# A minibinder for the transhydrogenase alpha subunit

The binder covers a surface formed by two target helices and the loop between them, together with a neighboring strand and the start of the chain. That surface belongs to the NAD/NADP transhydrogenase alpha subunit of Sorangium cellulosum, and the sequence shown may be just one of its domains.

Target sequence: MPEMRFVIEWPSGEQQVCYSPSLVVKEHLDVGESYDLDDFVSRCRTALDIASERVFKKYGFPCSLARAEAARIASAAARFHGRSGAKVRVLRFVE

Starting binder, 90 residues: SYEDMTMSELDDELMRLLNAGEIDRAAVVIREIERKLSKLSEKDVVWIAMHVFDEKIPSDRVVFLIMLRFAIRKGFSKENIEELLEKYAQ

Predicted structure:
Amino acid sequence: MPEMRFVIEWPSGEQQVCYSPSLVVKEHLDVGESYDLDDFVSRCRTALDIASERVFKKYGFPCSLARAEAARIASAAARFHGRSGAKVRVLRFVE
Amino acid sequence: SYEDMTMSELDDELMRLLNAGEIDRAAVVIREIERKLSKLSEKDVVWIAMHVFDEKIPSDRVVFLIMLRFAIRKGFSKENIEELLEKYAQ
Repeated sequence: MPEMRFVIEWPSGEQQVCYSPSLVVKEHLDVGESYDLDDFVSRCRTALDIASERVFKKYGFPCSLARAEAARIASAAARFHGRSGAKVRVLRFVE
Repeated sequence: SYEDMTMSELDDELMRLLNAGEIDRAAVVIREIERKLSKLSEKDVVWIAMHVFDEKIPSDRVVFLIMLRFAIRKGFSKENIEELLEKYAQ
């Protein structure tokens, strides 16, 4: 099962390298697109949940790295709550 | 029975038994985990060990050690064993 990373830019300009155990993230995010903060977090949670479920169904293991990544993204995003017009930009996928 | 458990359920049971000091029963669970691993390819076992487990979680470290021992006993390639050892040493 091919894993990947995706690089994003927070509203502050800070970059973050995010992990996924599956390429399914490509179905939920587009390189070069900017997303509202809540929309971005929702897309990531959905994609990482699908990716984790695929790993679990195939191997029967909890995918702790996917869970950790979803939590890390949500925690980082919370720092920008209440900031008008906050956008997150997807910079690139790394396979 | 343990045979009907998922790997996730076996991991949870193993941690419960180890915390309770039930070493003989823990050994039975470890053997069942190894039996399930034997049905997977070398590539799949290595991928799981490298890309699923979070080293910050004690139960994941225990399962990783089980998979590393399994890989060594089954004679996985030198390149794959070195990759697993590098992750363990982090």

All structures and binding effects here come from computation, not measurement. Each variant carries one or more swaps in the binder and is compared with the template, the best design so far.

## The central loop and helix 3

Phe53Gln changes a residue in the binder's central loop, just after helix 3, that rests against target Phe61. Predicted binding suffers badly. No reliable complex emerges, probably because a polar amide is a poor substitute for a ring beside an aromatic partner.

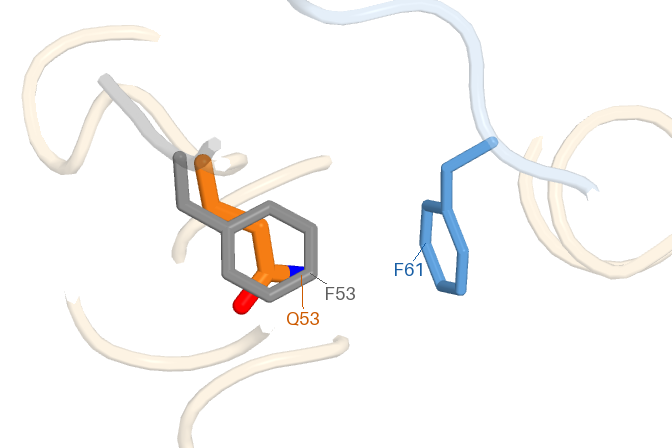
Phe53Gln beside target Phe61, with the old side chain in gray, the new one in orange and target residues in blue. These views use one predicted model apiece and draw its polar contacts as dashes; the description keeps to bonds found in a majority of the models.

Asp54Asn alters the next loop residue, which lies against target Ser64 and Leu65. If it is introduced, the predicted verdict is impaired binding. Asparagine keeps these contacts, but binder Trp47 loses its packing on target Pro21 and Val55. The negative charge may help position the loop, since Ser64 and Leu65 begin a helix, where acidic groups are often favored.

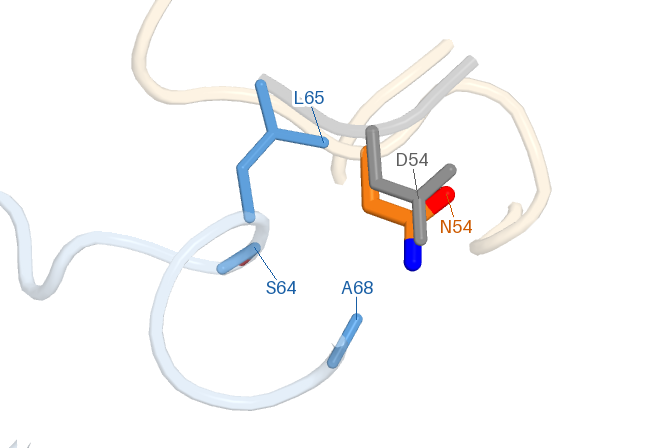
Asp54Asn with target Ser64, Leu65 and Ala68.

Asp44Val replaces a helix 3 residue that both packs on target Tyr59 and hydrogen-bonds to it. This variant enters as a predicted step back from the template. Valine still touches the tyrosine but cannot make the bond, which likely explains part of the cost. Binder Trp47 also leaves target Val55, and binder His51 loses its hydrogen bond to target Glu3.

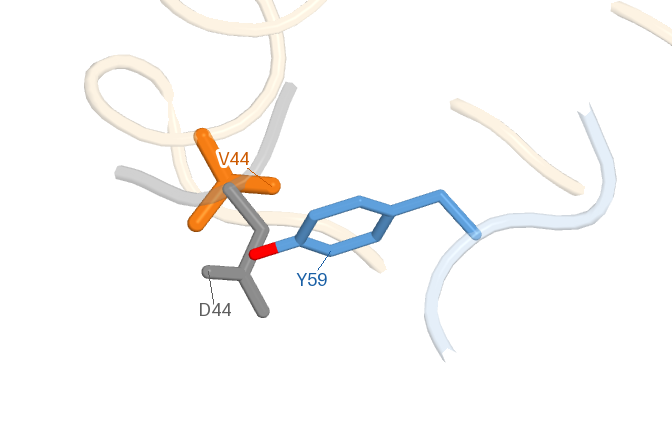
Asp44Val with target Tyr59.

Ile48Met, one turn along, changes another residue lying on target Tyr59. With this swap, the modelled interaction is reinforced. The longer, unbranched methionine reaches both Tyr59 and target Phe61, and bridging these rings plausibly accounts for the gain. Binder Asp11 now meets Phe61 too, and binder Asp44 forms a salt bridge with target Lys58, although the His51 bond to target Glu3 disappears. This variant becomes the template.

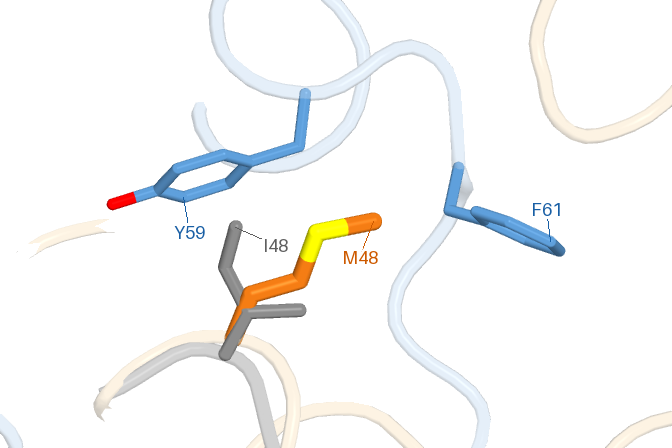
Ile48Met with target Tyr59 and Phe61.

Phe53Ser puts a small hydroxyl side chain in place of the ring that contacts target Phe61. The calculations indicate that it strongly disfavors complex formation. As with glutamine, the binder finds no dependable placement, suggesting that this position needs nonpolar bulk.

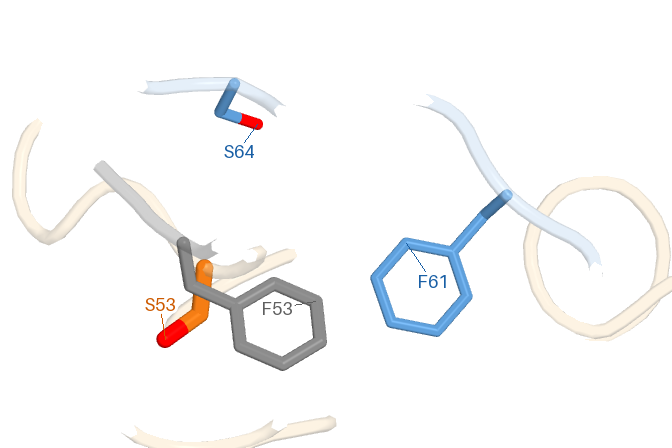
Phe53Ser with target Phe61 and Ser64.

## Helix 3, the loop and helix 4

Trp47Lys removes an indole that contacts target Met1, Pro21, Val55 and Tyr59 and hydrogen-bonds to Glu3 and the Met1 backbone. Against the template, the variant loses heavily on predicted affinity. The model cannot settle on a complex. Lysine could in principle pair with Glu3, but its narrow chain probably cannot cover so broad a nonpolar patch.

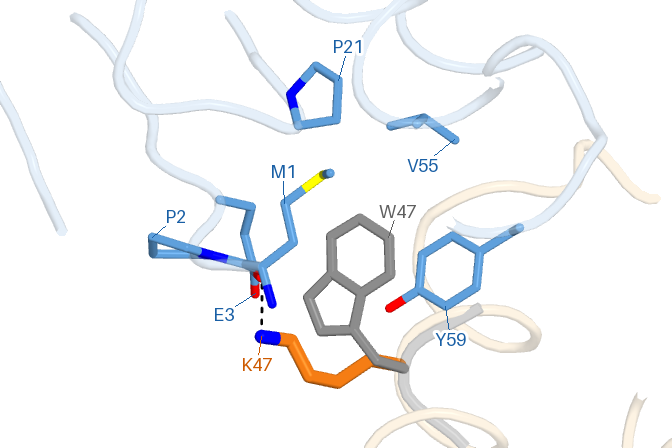
Trp47Lys with target Met1, Pro2, Glu3, Pro21, Val55 and Tyr59.

Asp60Gly removes the helix 4 side chain that hydrogen-bonds to target Ser64. Here, computed binding suffers severely. No trustworthy arrangement remains to inspect. Glycine cannot supply that side-chain bond and may also loosen the helix, and the two effects cannot be separated.

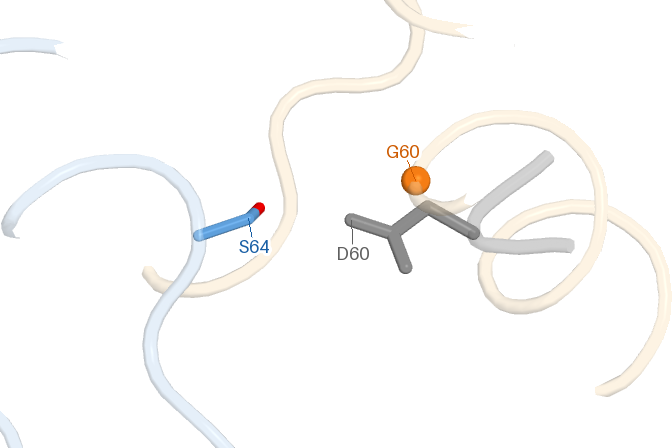
Asp60Gly with target Ser64.

Val52Leu lengthens a loop residue that packs on target Val55 while its backbone hydrogen-bonds to the backbones of Ser64 and Leu65. With leucine introduced, the forecast is a large impairment. The binder's placement becomes uncertain. Even one extra carbon may push the loop too far out for its backbone to pair with the target's.

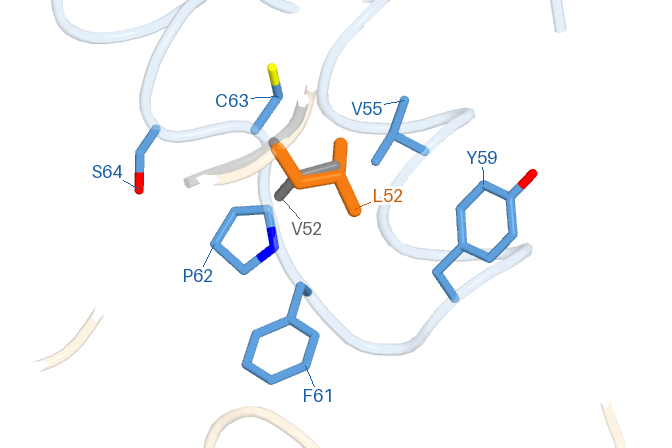
Val52Leu with target Val55, Tyr59 and the stretch from Phe61 to Ser64.

Trp47Tyr puts a smaller aromatic where the indole spans the target's Met1, Glu3, Pro21, Val55 and Tyr59. The result is a predicted regression from the template. Tyrosine packs on Met1 and Tyr59 and bonds to the Pro21 backbone, but gives up the indole's hydrogen bonds and its packing on Pro21 and Val55. Binder Val52 gains target Cys63, while binder Met48 loses target Phe61. A single ring seems to do part of tryptophan's job, and more of it than lysine does.

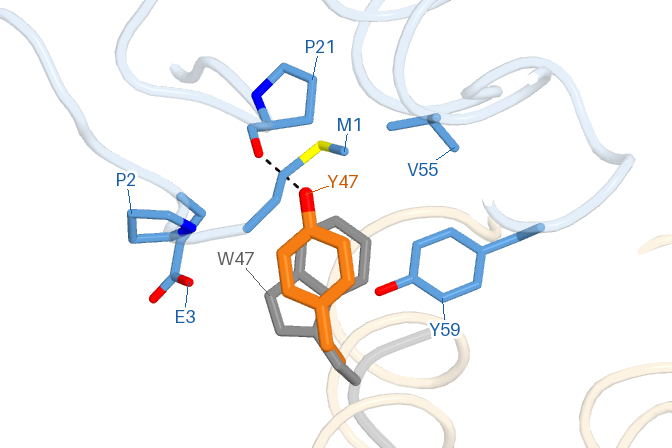
Trp47Tyr with target Met1, Pro2, Glu3, Pro21, Val55 and Tyr59.

Val52Arg brings a long, charged chain to the loop position touching target Val55. The swap deeply undermines the modelled interaction. No convincing complex forms, perhaps because arginine is oversized and puts a charge against a nonpolar neighbor.

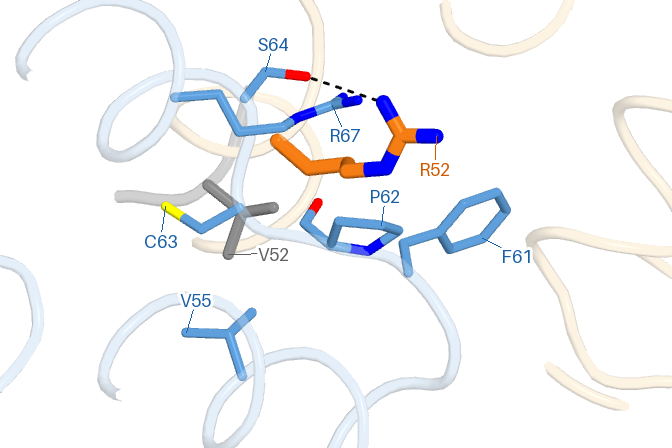
Val52Arg with target Val55, Phe61 to Ser64, and Arg67.

Val52Phe offers a ring at the same contact with target Val55. The calculations show it weighing heavily against complex formation. Again the binding geometry is unresolved. Since leucine, arginine and phenylalanine differ in chemistry but are all larger than valine, limited room is the simplest inference.

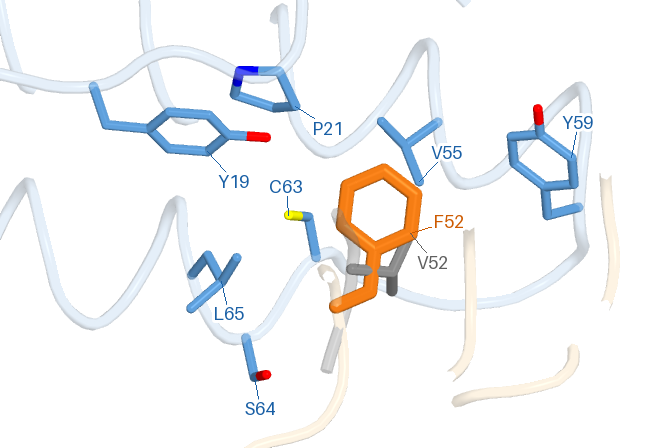
Val52Phe with target Tyr19, Pro21, Val55, Tyr59 and Cys63 to Leu65.

## The end of helix 3

His51Val changes a residue that leans on target Glu3 and makes a backbone hydrogen bond with target Tyr19. Compared with the template, it loses by a wide margin on expected affinity. No credible complex is found. A branched, nonpolar side chain may suit neither the acidic neighbor nor the backbone shape at this helix end.

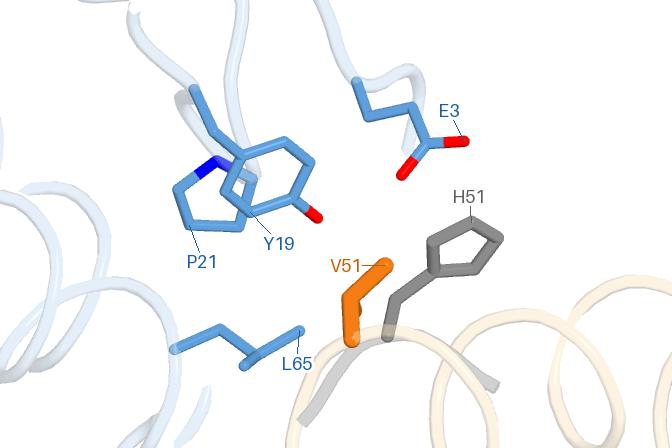
His51Val with target Glu3, Tyr19, Pro21 and Leu65.

Met50Gln + His51Tyr changes both a methionine that only grazes target Leu65 and the histidine beside target Glu3 and Tyr19. For this pair, predicted binding suffers greatly. The model gives no firm placement. Tyrosine may be too bulky, but neither swap can be blamed on its own.

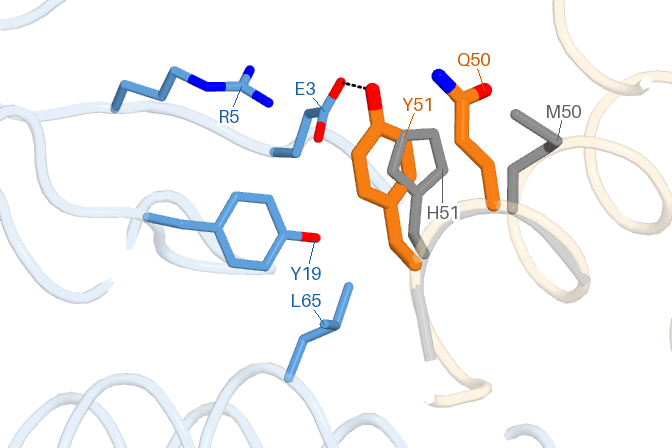
Met50Gln + His51Tyr with target Glu3, Arg5, Tyr19 and Leu65.

## Helix 1 and the Tyr59 flank

Met7Gln changes a helix 1 residue lying across target Gly60 and Phe61. If it is made, the computed verdict is a major impairment. The binder sits differently: glutamine touches target Phe61 and Pro62, binder Leu37 meets Phe61, and binder Val52 meets target Cys63. Binder Ser8 loses its backbone bond to Gly60, and both it and binder Asp11 leave Phe61. Methionine's nonpolar tip apparently helps seat helix 1.

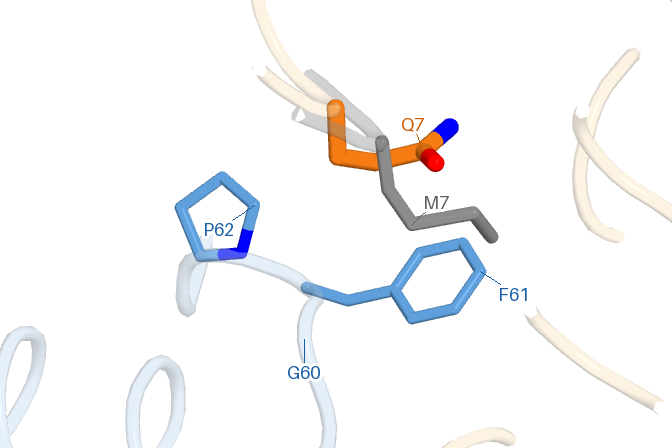
Met7Gln with target Gly60, Phe61 and Pro62, the old binder laid onto the new pose.

Asp11Gln + Leu40Phe changes a helix 1 residue touching target Phe61 and a loop residue touching target Tyr59. The pair registers as a predicted improvement on the template. Both new residues keep those partners, while binder Ser8 stops packing on Phe61. Removing a charge beside one ring and adding an aromatic beside the other could each help, so the credit belongs to the pair. Both swaps pass into the template.

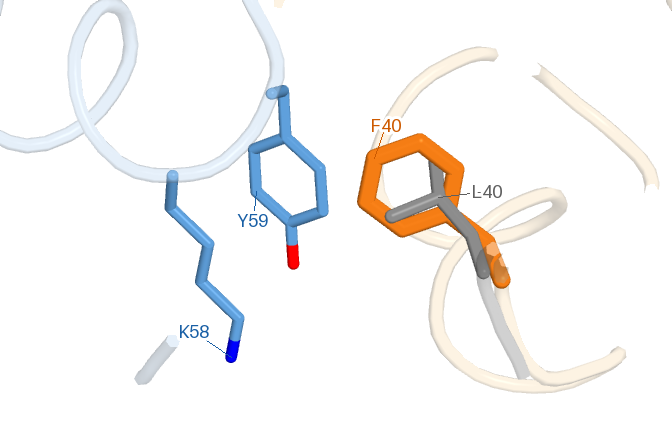
Leu40Phe with target Lys58 and Tyr59.

Phe40Ile exchanges the new ring on target Tyr59 for a branched aliphatic chain. This change undermines the computed interaction. Isoleucine still touches Tyr59, so the contacts alone do not explain the loss, though a flat ring may fit better. The comparison favors phenylalanine over isoleucine without isolating its advantage over the original leucine.

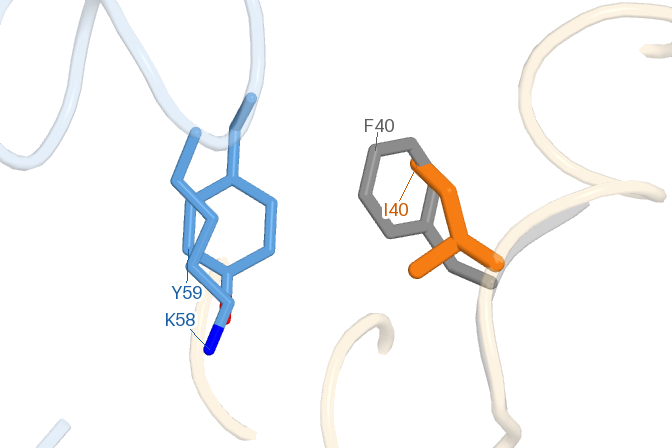
Phe40Ile with target Lys58 and Tyr59.

## The edges of the interface

His51Asn places a small amide at the position contacting target Glu3 and Tyr19. The calculations indicate that it favors complex formation. Asparagine keeps the same packing and backbone hydrogen bond, so no new contact explains the gain. A compact polar residue may simply fit this helix end more easily. The template now carries Asn51.

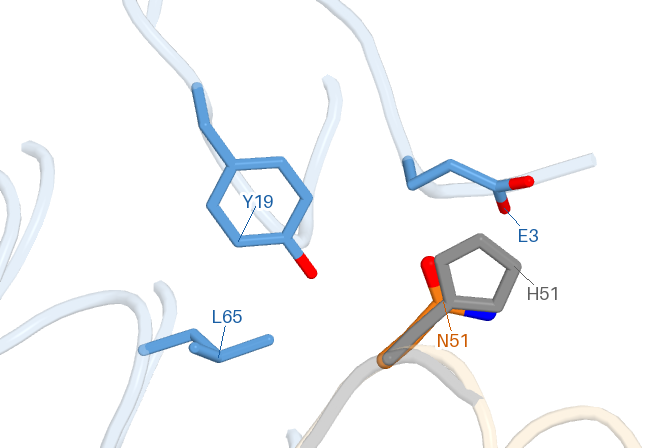
His51Asn with target Glu3, Tyr19 and Leu65.

Asn51Arg sets a positive charge at that same position, next to target Glu3 and Tyr19. Against the template, it loses substantially on modelled affinity. Arginine forms a salt bridge with Glu3 and packs on Tyr19, but the backbone bond to Tyr19 goes. Binder Trp47 also loses its bond to Glu3, and binder Val52 loses its backbone pairing with target Leu65 while gaining a bond to Ser64. The long side chain seems to win its salt bridge at the expense of the surrounding network.

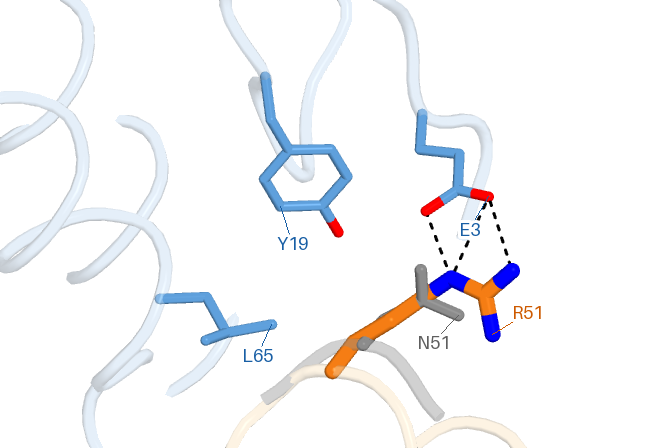
Asn51Arg with target Glu3, Tyr19 and Leu65.

Ser8Pro + Asp54Ala changes a residue whose backbone pairs with target Gly60 and another that lies on target Ser64 and Leu65. With both, expected binding suffers sharply. No well-defined complex results. Proline lacks a backbone NH to donate, and alanine removes the charge that asparagine also lacked, so either swap or both could be responsible.

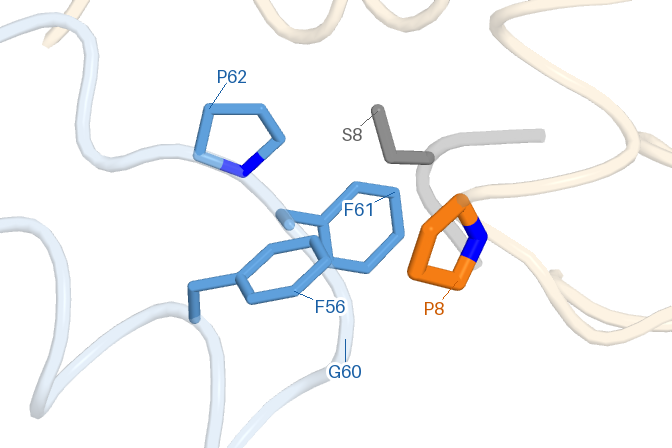
Ser8Pro with target Phe56, Gly60, Phe61 and Pro62.

## The interface as a whole

The best design carries Asp11Gln + Leu40Phe + Ile48Met + His51Asn. Its predicted binding is far better than that of the starting design, and its interface is modelled with confidence.

Final binder: SYEDMTMSELQDELMRLLNAGEIDRAAVVIREIERKLSKFSEKDVVWMAMNVFDEKIPSDRVVFLIMLRFAIRKGFSKENIEELLEKYAQ

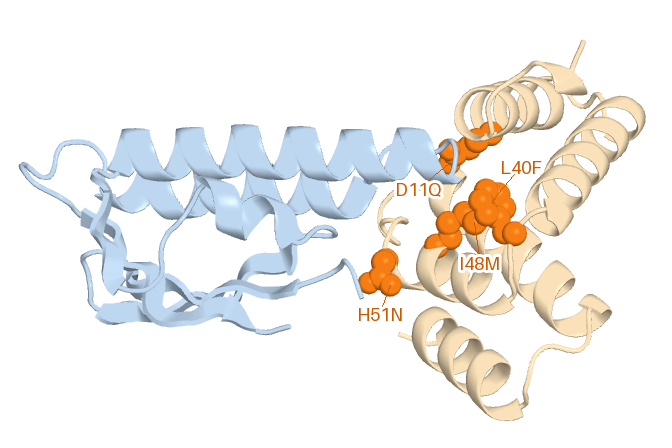
The final complex, with the target in pale blue, the binder in pale orange and side chains that differ from the start as orange spheres.

The predictions favor a binder that surrounds the target's Tyr59 and Phe61 with nonpolar side chains. Binder Met7 and Phe53 cover Phe61, Phe40 (introduced with Gln11) lies on Tyr59, and Met48 bridges the two. Binder Trp47 extends the cover to target Pro21 and Val55 while bonding to Glu3, a role that tyrosine only partly fills.

Around this core, the predictions favor small, well-placed residues. Binder Val52 fits against target Val55 and lets its backbone pair with Ser64 and Leu65, while position 51 does best with compact, polar asparagine. Aspartate is preferred at binder position 44, facing target Lys58 and Tyr59, and at positions 54 and 60, near target Ser64.

The models argue against polar replacements at binder positions 7 and 53, a smaller side chain at 47, added bulk at 52, valine or arginine at 51, and removal of those aspartates. They also favor keeping the backbone hydrogen bonds to target Gly60, Tyr19, Ser64 and Leu65, even where a new salt bridge is within reach.